# Recognizing a bacterial toxin with an antibody Fv

A surface that mixes hydrophobic side chains, charges and exposed backbone poses a chemical problem: a binder must cover the greasy parts while compensating the polar groups it takes away from water. The target here, the toxin component of a bacterial toxin-antitoxin system, presents such a surface across its strands, nearby loops and a helix. All structures and binding changes described are computed predictions, not experimental observations.

Target sequence: MEFEFDSNKSAINKTKHGIDFIEAQKLWTDVNRIEISARTEDEARFLVIAKIADKHWSGVITYRNDKIRIISVRRSRNEEVKIYES

Starting Fv: VH: EVQLVESGPALVKPTQTLTLTCSFSGFSSSTGLLIISWIRQPPGKALEWLALIWILDDVQYITYSSSLKTRLTISKDTSKSQVVLTMTNMDPVDTATYYCARSSSAKIITEPKFDLWGRGTLVTVSS VL: QPVLTQPPSASGTPGQRVTISCSGSSSNIGFHGVSWYQQVPGTAPKLLIYGNNKRPSGVPDRFSGSKSATSASLAISGLQSEDEADYYCAAFDHSGGADIVFGGGTKLTVL

Co-folded model of the target and the binder:
């Protein structure tokens, strides 16, 4: 499983949300992770809901050349936690 | 007991719009999550996925088959326990048995799991 | 051509082990989980395997699934006459958007 991302956006994400896109790759170690097709205008995007330790995170990604491109990651909203725990 | 029942017309003329209803009952209120797909099968041919709707309370997510998305609309009837599929511009090649199916797991992408199916409804598209 | 390729037919005699292959690509089986469905003619499909190798409750342990690289396999051991059915693999595919795709199906005949 290979990842790609914009390093500047990763650093901004760390400042804003407390996680960078290297650490966010741990979401894919969660065997219970959920992926949802997100709204798309151009390129298909997906919302990934998963846990790192006891915290729920939601990431926006796309698939590009069979790599996972991480676009943004934040703490999960309550409805996203409900989806994961359901 | 959880059940899914498809309903709709048995015969549709070319160019008409098909409307199919998936009625569901017996679902546990403790989960709250409902994931319904429409899947069709032309006579003697393979299964083809059409659309999926995720519903949790008032939040929903919808995904369409990329090849058919301009012809498809899926929605939940807010007043009934029903999911509705609309398919425009029907053609004889769209003759198929149409199934609705539930996934009991939100992990549709990592492990697709259609664990409950209706018995299907045959739709014939002919002049 | 279907995105997931299965042999159109397979056969065996009672008691034998039969395998049914499902060939995909890096955008589906190579990246995402596989499920398998049994369809007795005239009936709706029934889930046999999900998550590559997991059996739902009520499915006998003589049905098993595996995955290697971009291919998946359904194995049926101790073949029985009631196993005569059509078998379909399914997976998510990200090459054209967000599609769930089925294989073309395999008709299993028990001789």
């Amino acid at each position: 499983m290979e990842f790609e991302f914009d390093s500047n956006k990763s650093a901004i994400n760390k400042t804003k949300h407390g996680i960078d896109f290297i650490e966010a790759q741990k979401l894919w170690t969660d065997v219970n992770r959920i992926e949802i097709s997100a709204r798309t205008e151009d390129e298909a995007r997906f919302l990934v809901i998963a846990k790192i330790a006891d915290k729920h995170w939601s990431g926006v990604i796309t698939y590009r050349n069979d790599k996972i491109r991480i676009i943004s990651v934040r703490r999960s909203r309550n409805e996203e936690v409900k989806i994961y725990e359901s | 007991e959880v059940q899914l029942v498809e309903s709709g017309p048995a015969l549709v003329k070319p160019t008409q719009t098909l409307t199919l209803t998936c009625s569901f009952s017996g679902f546990s209120s403790s989960t709250g999550l409902l994931i319904i797909s429409w899947i069709r099968q032309p006579p003697g041919k393979a299964l083809e996925w059409l659309a999926l709707i995720w519903i949790l309370d008032d939040v929903q997510y919808i995904t369409y088959s990329s090849s058919l998305k301009t012809r498809l609309t899926i929605s939940k009837d807010t007043s009934k326990s029903q999911v509705v599929l609309t398919m425009t511009n029907m053609d004889p090649v769209d003759t198929a048995t149409y199934y609705c199916a539930r996934s009991s797991s939100a992990k549709i992408i990592t492990e697709p799991k259609f664990d409950l199916w209706g018995r299907g409804t045959l739709v014939t598209v002919s002049s | 051509q279907p995105v997931l390729t299965q042999p159109p037919s397979a056969s065996g005699t009672p008691g034998q082990r039969v395998t049914i292959s499902c060939s995909g690509s890096s955008s589906n089986i190579g990246f995402h989980g596989v499920s398998w469905y049994q369809q007795v003619p005239g009936t709706a499909p029934k889930l046999l395997i999900y998550g590559n190798n997991k059996r739902p409750s009520g499915v006998p342990d003589r049905f098993s699934g595996s995955k290697s690289a971009t291919s998946a396999s359904l194995a049926i051991s101790g073949l029985q006459s009631e196993d005569e059915a059509d078998y379909y693999c399914a997976a998510f595919d990200h090459s054209g958007g967000a599609d769930i795709v089925f294989g073309g199906g395999t008709k299993l005949t028990v001789l």

Numbering is sequential along each chain. Binder residues are labelled heavy or light, and all others belong to the target.

At the start, CDR-H2 lies against the target's Ile36, Lys82 and Ile83, CDR-H3 reaches Asn32, Ile34 and Phe46, and the light chain gathers around Phe46, Tyr63 and Asp66. Each trial is compared with the reference, the best design so far.

## Heavy W54Q and K107R

The variant with heavy W54Q and K107R has higher predicted affinity than the starting design. Heavy Trp54 rests on Ile36 and Ile83. Glutamine gives up Ile83 but keeps Ile36 and hydrogen-bonds to the backbone of Glu35 and Ser37.

In CDR-H3, heavy Lys107 bonds to the Val31 backbone. Arginine bonds instead to the backbone of Asn32 and Tyr84, lies against Ile34, and pairs its main chain with that of Glu35. Framework residues heavy Ile62 and heavy Thr63 also gain hydrogen bonds to Ser37. Satisfying the target's exposed backbone plausibly explains the gain, though neither swap can be credited alone. Both are carried forward.

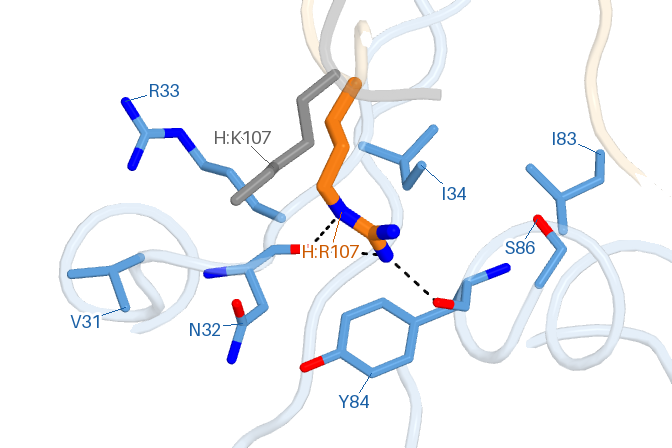
Heavy K107R near target Val31, Asn32, Ile34 and Tyr84, with the old side chain gray, the new one orange and target residues blue. These views use one predicted model apiece and draw its polar contacts as dashes; the text follows the consensus of the predictions, so the two can differ.

## Heavy R107Y and T110L

With heavy R107Y and T110L, predicted affinity falls sharply. Tyrosine holds none of the arginine's contacts. Leucine still touches Glu35 and Tyr63, but lacks the hydroxyl through which heavy Thr110 bonds to Glu35. The pose shifts, suggesting that these polar links help position CDR-H3. The reference stands.

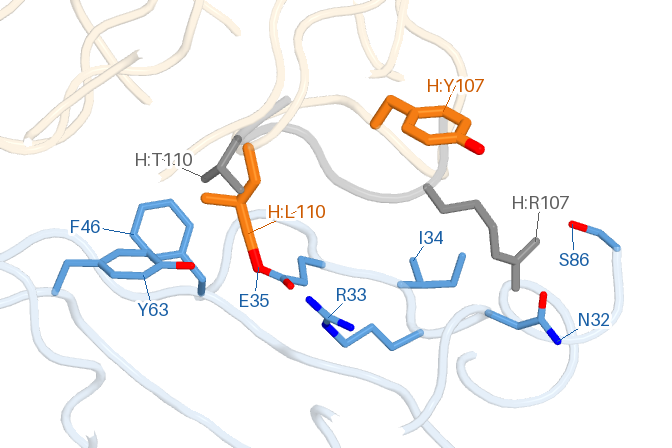
Heavy R107Y and T110L with target Asn32, Ile34, Glu35 and Tyr63.

## Heavy T110Y

If heavy T110Y is introduced alone, binding is expected to weaken greatly. Threonine bonds to Glu35 and fits against both it and Tyr63, whereas tyrosine trades all this for contact with Phe46. Its hydroxyl, at the end of a large ring, probably sits too far out to serve the same purpose. The swap is dropped.

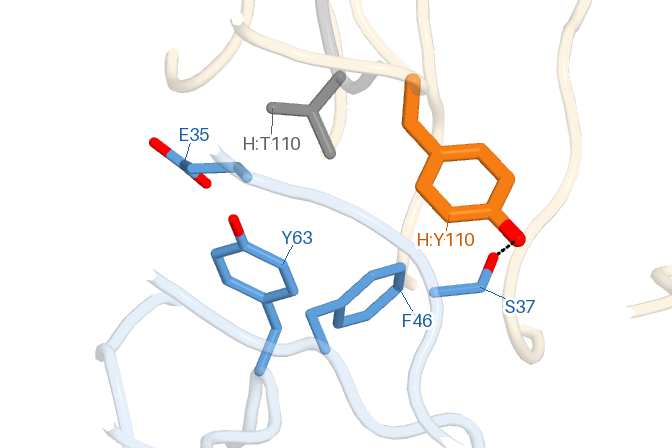
Heavy T110Y with target Glu35, Phe46 and Tyr63.

## Heavy L56F and I108L

The binder bearing heavy L56F and I108L outperforms the reference in the prediction. In CDR-H2, heavy Phe56 keeps the leucine's contacts with Lys82 and Ile83 and extends to Ser86. Heavy Leu108 retains Arg33 but here loses the isoleucine's contact with Glu35. Broader coverage of the helix end by the ring is a reasonable explanation, although the swaps are not tested apart. Both join the reference.

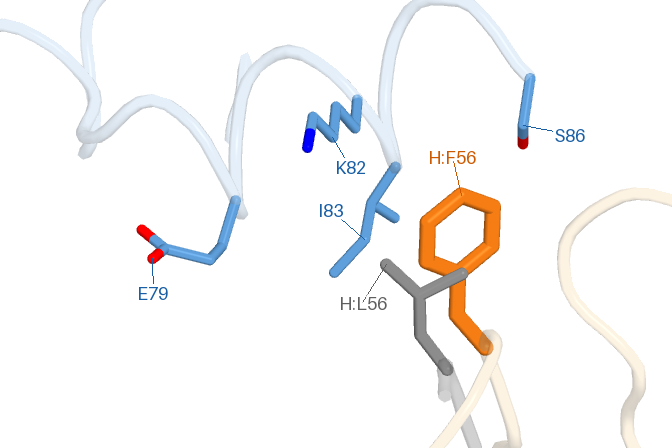
Heavy L56F beside target Lys82, Ile83 and Ser86.

## Heavy T110Y and light F31I

Carrying heavy T110Y and light F31I, the binder forms a far weaker modelled interaction than the reference. The tyrosine now bonds to Arg33, but the threonine's side-chain and backbone bonds to Glu35 are gone. In CDR-L1, isoleucine keeps Tyr63, Asp66 and Lys67 without reaching Ile68 as phenylalanine does, and light Ser26 and light His94 lose their bonds to Asp66. Given its earlier effect alone, heavy T110Y may explain much of the loss. Neither swap is kept.

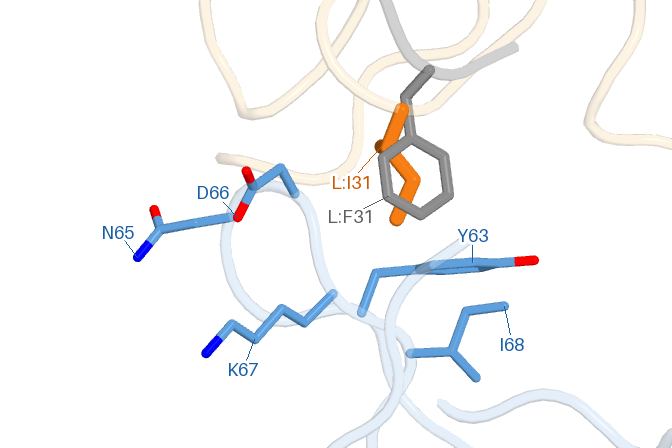
Light F31I with target Tyr63, Asp66, Lys67 and Ile68.

## Heavy V59A and S105N

The predicted consequence of heavy V59A and S105N is stronger binding. These positions, in CDR-H2 and CDR-H3 respectively, make no lasting contact with the target before or after, so the contacts do not explain the gain. Both swaps are carried forward.

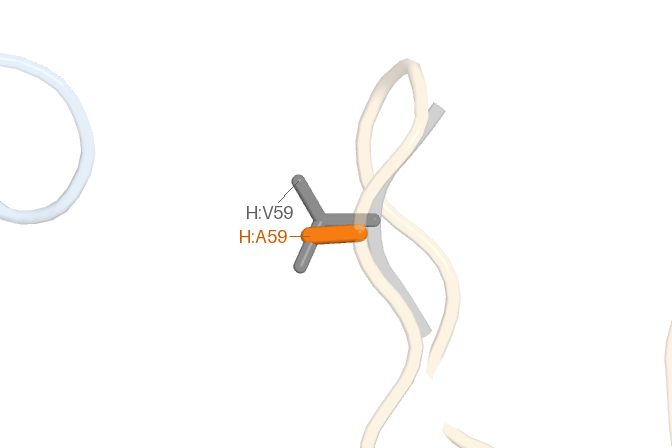
Heavy V59A, with no target residue near enough to be drawn.

## Heavy G32I and light F92L

The variant with heavy G32I and light F92L has far lower predicted affinity than the reference. In CDR-H1, heavy Gly32 only grazes Ser86, and isoleucine settles against it. Meanwhile heavy Phe56 leaves Lys82 and Ser86, and heavy Thr110 loses its backbone bond to Glu35. In CDR-L3, leucine fails to keep the contact of light Phe92 with Phe46. Crowding near the helix, the loss of an aromatic pairing, or both could be responsible. The reference is unchanged.

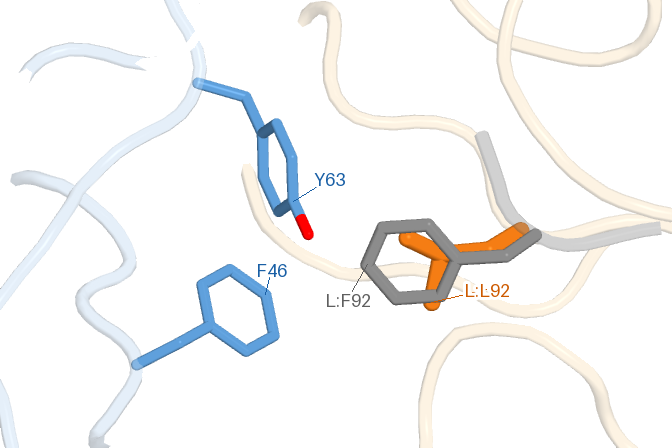
Light F92L with target Phe46 and Tyr63.

## Heavy R107A and light F92M

With heavy R107A and light F92M, computed affinity decreases. Alanine has neither the reach nor the side-chain donors of arginine, and the links to Asn32, Ile34, Glu35 and Tyr84 disappear. Light Met92 touches Tyr63 in place of Phe46. A new contact between heavy Leu33 and Ile83 apparently does not compensate, and the pair is set aside.

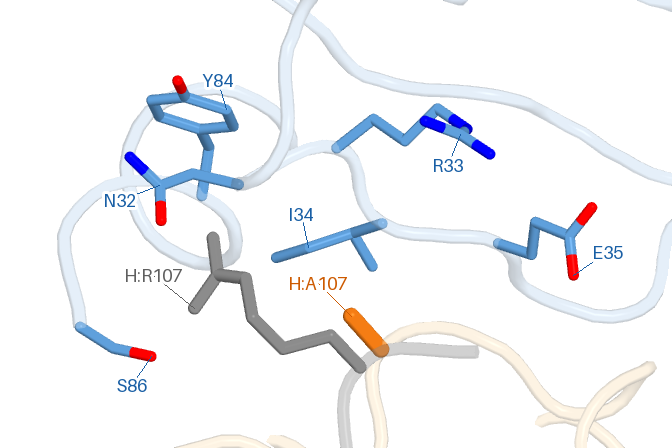
Heavy R107A with target Asn32, Ile34, Glu35 and Tyr84.

## Heavy R107V and L108D

If heavy R107V and L108D are introduced, binding is predicted to weaken severely. Valine keeps only the arginine's main-chain bond to Glu35. Heavy Leu108, which lies against Arg33 and Glu35 in the current reference, becomes a carboxylate close to that of Glu35. Repulsion may be why heavy Thr110 also loses its hold on this glutamate. Neither swap is retained.

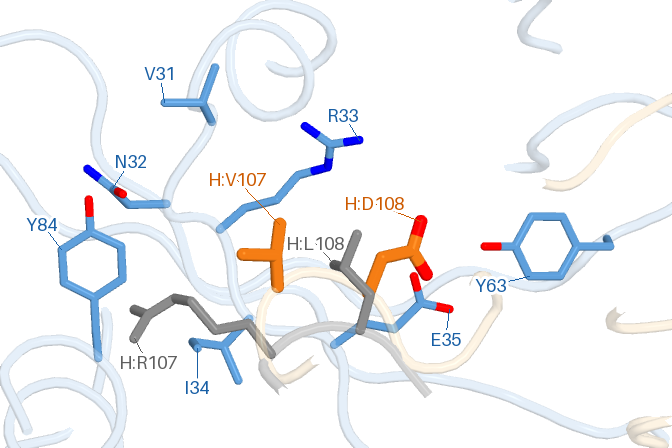
Heavy R107V and L108D with target Asn32, Arg33, Ile34 and Glu35.

## Heavy F56D and R107M

The binder bearing heavy F56D and R107M falls far short of the reference in predicted binding. Aspartate touches only Ile83, giving up the ring's coverage of Lys82 and Ser86. Methionine preserves the Ile34 contact and the main-chain bond to Glu35, but its side chain cannot donate hydrogen bonds to Asn32 or Tyr84. Heavy Thr110 also loosens from Glu35. Either swap could contribute, and both are dropped.

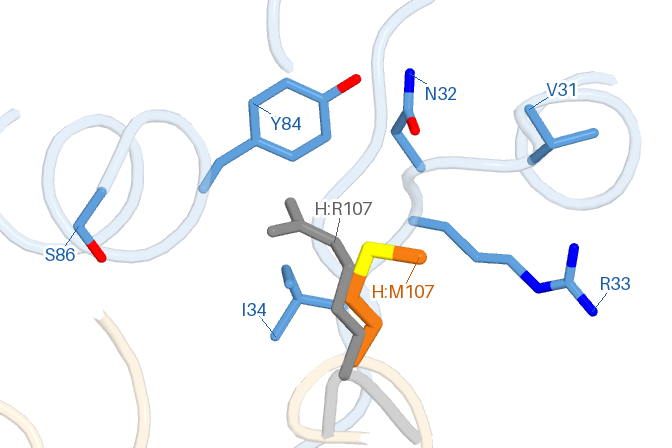
Heavy R107M with target Asn32, Ile34 and Tyr84.

## Heavy R107Y and light F31I

Carrying heavy R107Y and light F31I, the binder makes a weaker computed interaction than the reference. This time tyrosine keeps Ile34 and the main-chain bond to Glu35, though not the arginine's bonds to Asn32 and Tyr84. Light Ile31 again misses Ile68, and light Ser26 and light His94 again release Asp66. The recurrence suggests that the ring of light Phe31 helps align these neighbours. The reference stays.

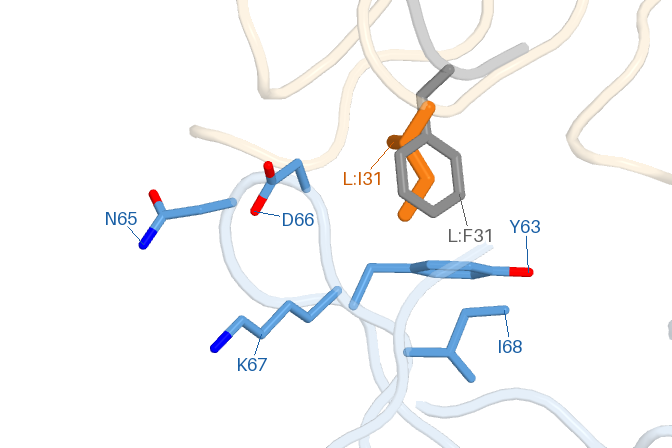
Light F31I beside target Tyr63, Asn65, Asp66 and Ile68.

## Heavy G32L and light F92P

The expected consequence of heavy G32L and light F92P is weaker binding. Where glycine brushes Ser86, leucine finds no stable partner, and proline gives up the aromatic contact with Phe46. Heavy Gln54 loses Ile36 and its bond to Ser37, while heavy Phe56 moves off Lys82 toward Ile34 and Ile36. The disturbance thus seems to spread into CDR-H2. Neither swap is kept.

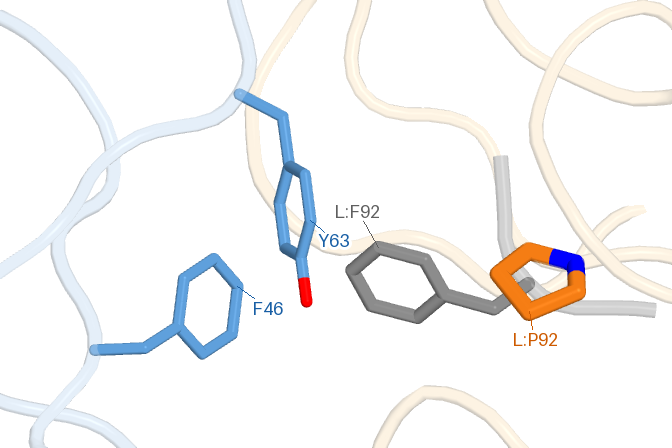
Light F92P with target Phe46 and Tyr63.

## Heavy I109E

The heavy I109E variant has much lower predicted affinity than the reference. Isoleucine sits against Phe46, whereas glutamate forms a salt bridge with Arg33. Heavy Asp57 also gains a salt bridge, to Lys82, but heavy Arg107 loses its bonds to Asn32 and Glu35, and heavy Gln54 leaves Ile36. The ion pairs apparently cannot repay the loss of hydrophobic packing and backbone pairing. The swap is dropped.

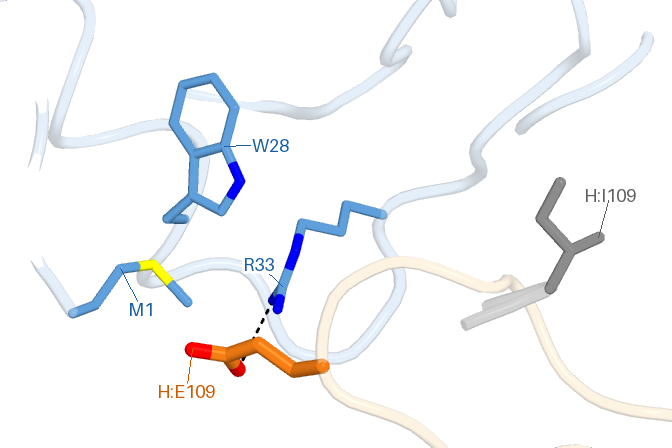
Heavy I109E, with the old binder laid onto the new pose, near target Met1, Trp28 and Arg33.

## Heavy Y61G and R107N

With heavy Y61G and R107N, modelled affinity declines. Heavy Tyr61 covers Ile36 and Ile83, while glycine merely skims Ser37. Asparagine keeps Ile34 and the main-chain bond to Glu35, but seems too short to bridge Asn32 and Tyr84 as arginine does. Heavy Phe56 also slips from Lys82 and Ser86. The reference holds.

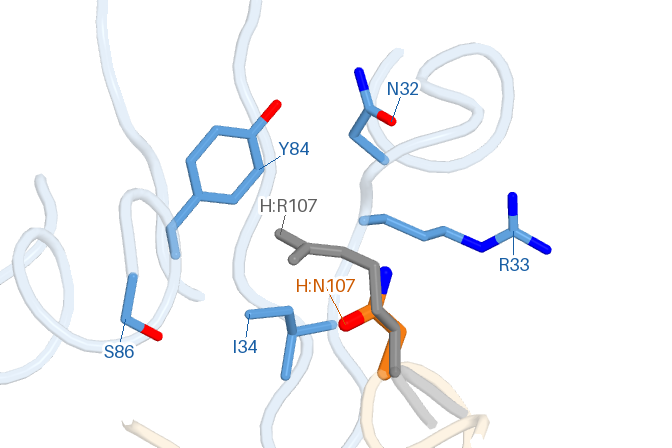
Heavy R107N with target Asn32, Ile34 and Tyr84.

## Heavy I35V

If heavy I35V is introduced, binding is predicted to improve. Neither side chain at this CDR-H1 position makes steady contact with the target. Removing a methylene group might ease packing within the Fv, but the contacts offer no explanation. The swap is kept.

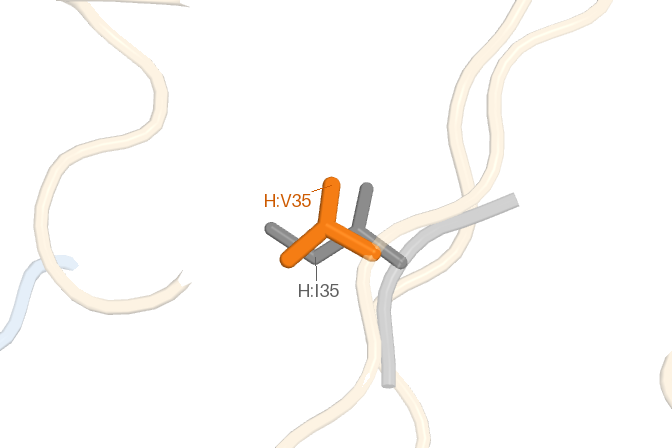
Heavy I35V, with no target residue close enough to appear.

## The resulting design

The best design carries heavy I35V, W54Q, L56F, V59A, S105N, K107R and I108L, with the light chain unchanged. Its predicted binding is far better than that of the start, and its interface is modelled with confidence.

Final Fv: VH: EVQLVESGPALVKPTQTLTLTCSFSGFSSSTGLLVISWIRQPPGKALEWLALIQIFDDAQYITYSSSLKTRLTISKDTSKSQVVLTMTNMDPVDTATYYCARSSNARLITEPKFDLWGRGTLVTVSS VL: QPVLTQPPSASGTPGQRVTISCSGSSSNIGFHGVSWYQQVPGTAPKLLIYGNNKRPSGVPDRFSGSKSATSASLAISGLQSEDEADYYCAAFDHSGGADIVFGGGTKLTVL

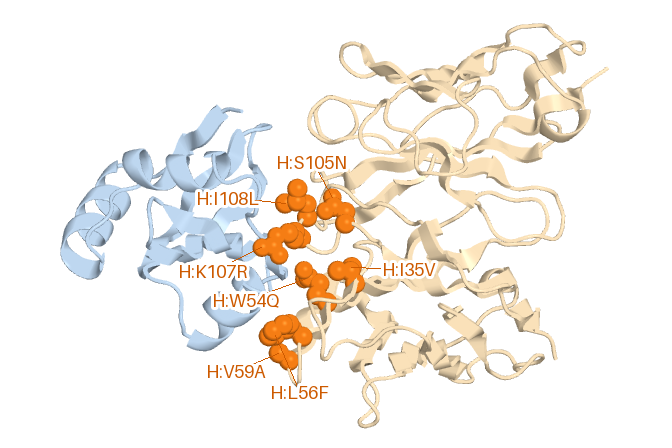
The final complex, with the target pale blue, the binder pale orange and side chains that differ from the start as orange spheres.

## What this target wants

The predictions favor a binder that hydrogen-bonds along the target strand from Ile34 to Ser37 and covers the hydrophobic groups around it. Heavy Gln54 offers an amide to that backbone, and heavy Thr110 a compact hydroxyl to Glu35. Heavy Arg107 supplies a long donor spanning Asn32 and Tyr84. Every variant that replaces this arginine fares worse, though each includes another swap.

Around this core, the predictions favor aliphatic side chains at heavy 108 and heavy 109, the latter against Phe46. They also favor aromatic rings at heavy 56 on the helix, heavy 61 over Ile36 and Ile83, light 31 by Tyr63, and light 92 on Phe46, with light Ser26 and light His94 bonding to Asp66. The evidence for the rings comes from paired swaps. Heavy Val35, and heavy Ala59 together with heavy Asn105, help without steady target contact.

The clearest things to avoid, each tested alone, are a bulky tyrosine at heavy 110 and glutamate at heavy 109. Paired swaps also argue against acids at heavy 56 or heavy 108, and against bulk at heavy 32. In these predictions, a new contact does not pay when it comes at the cost of the hydrogen bonds to Glu35.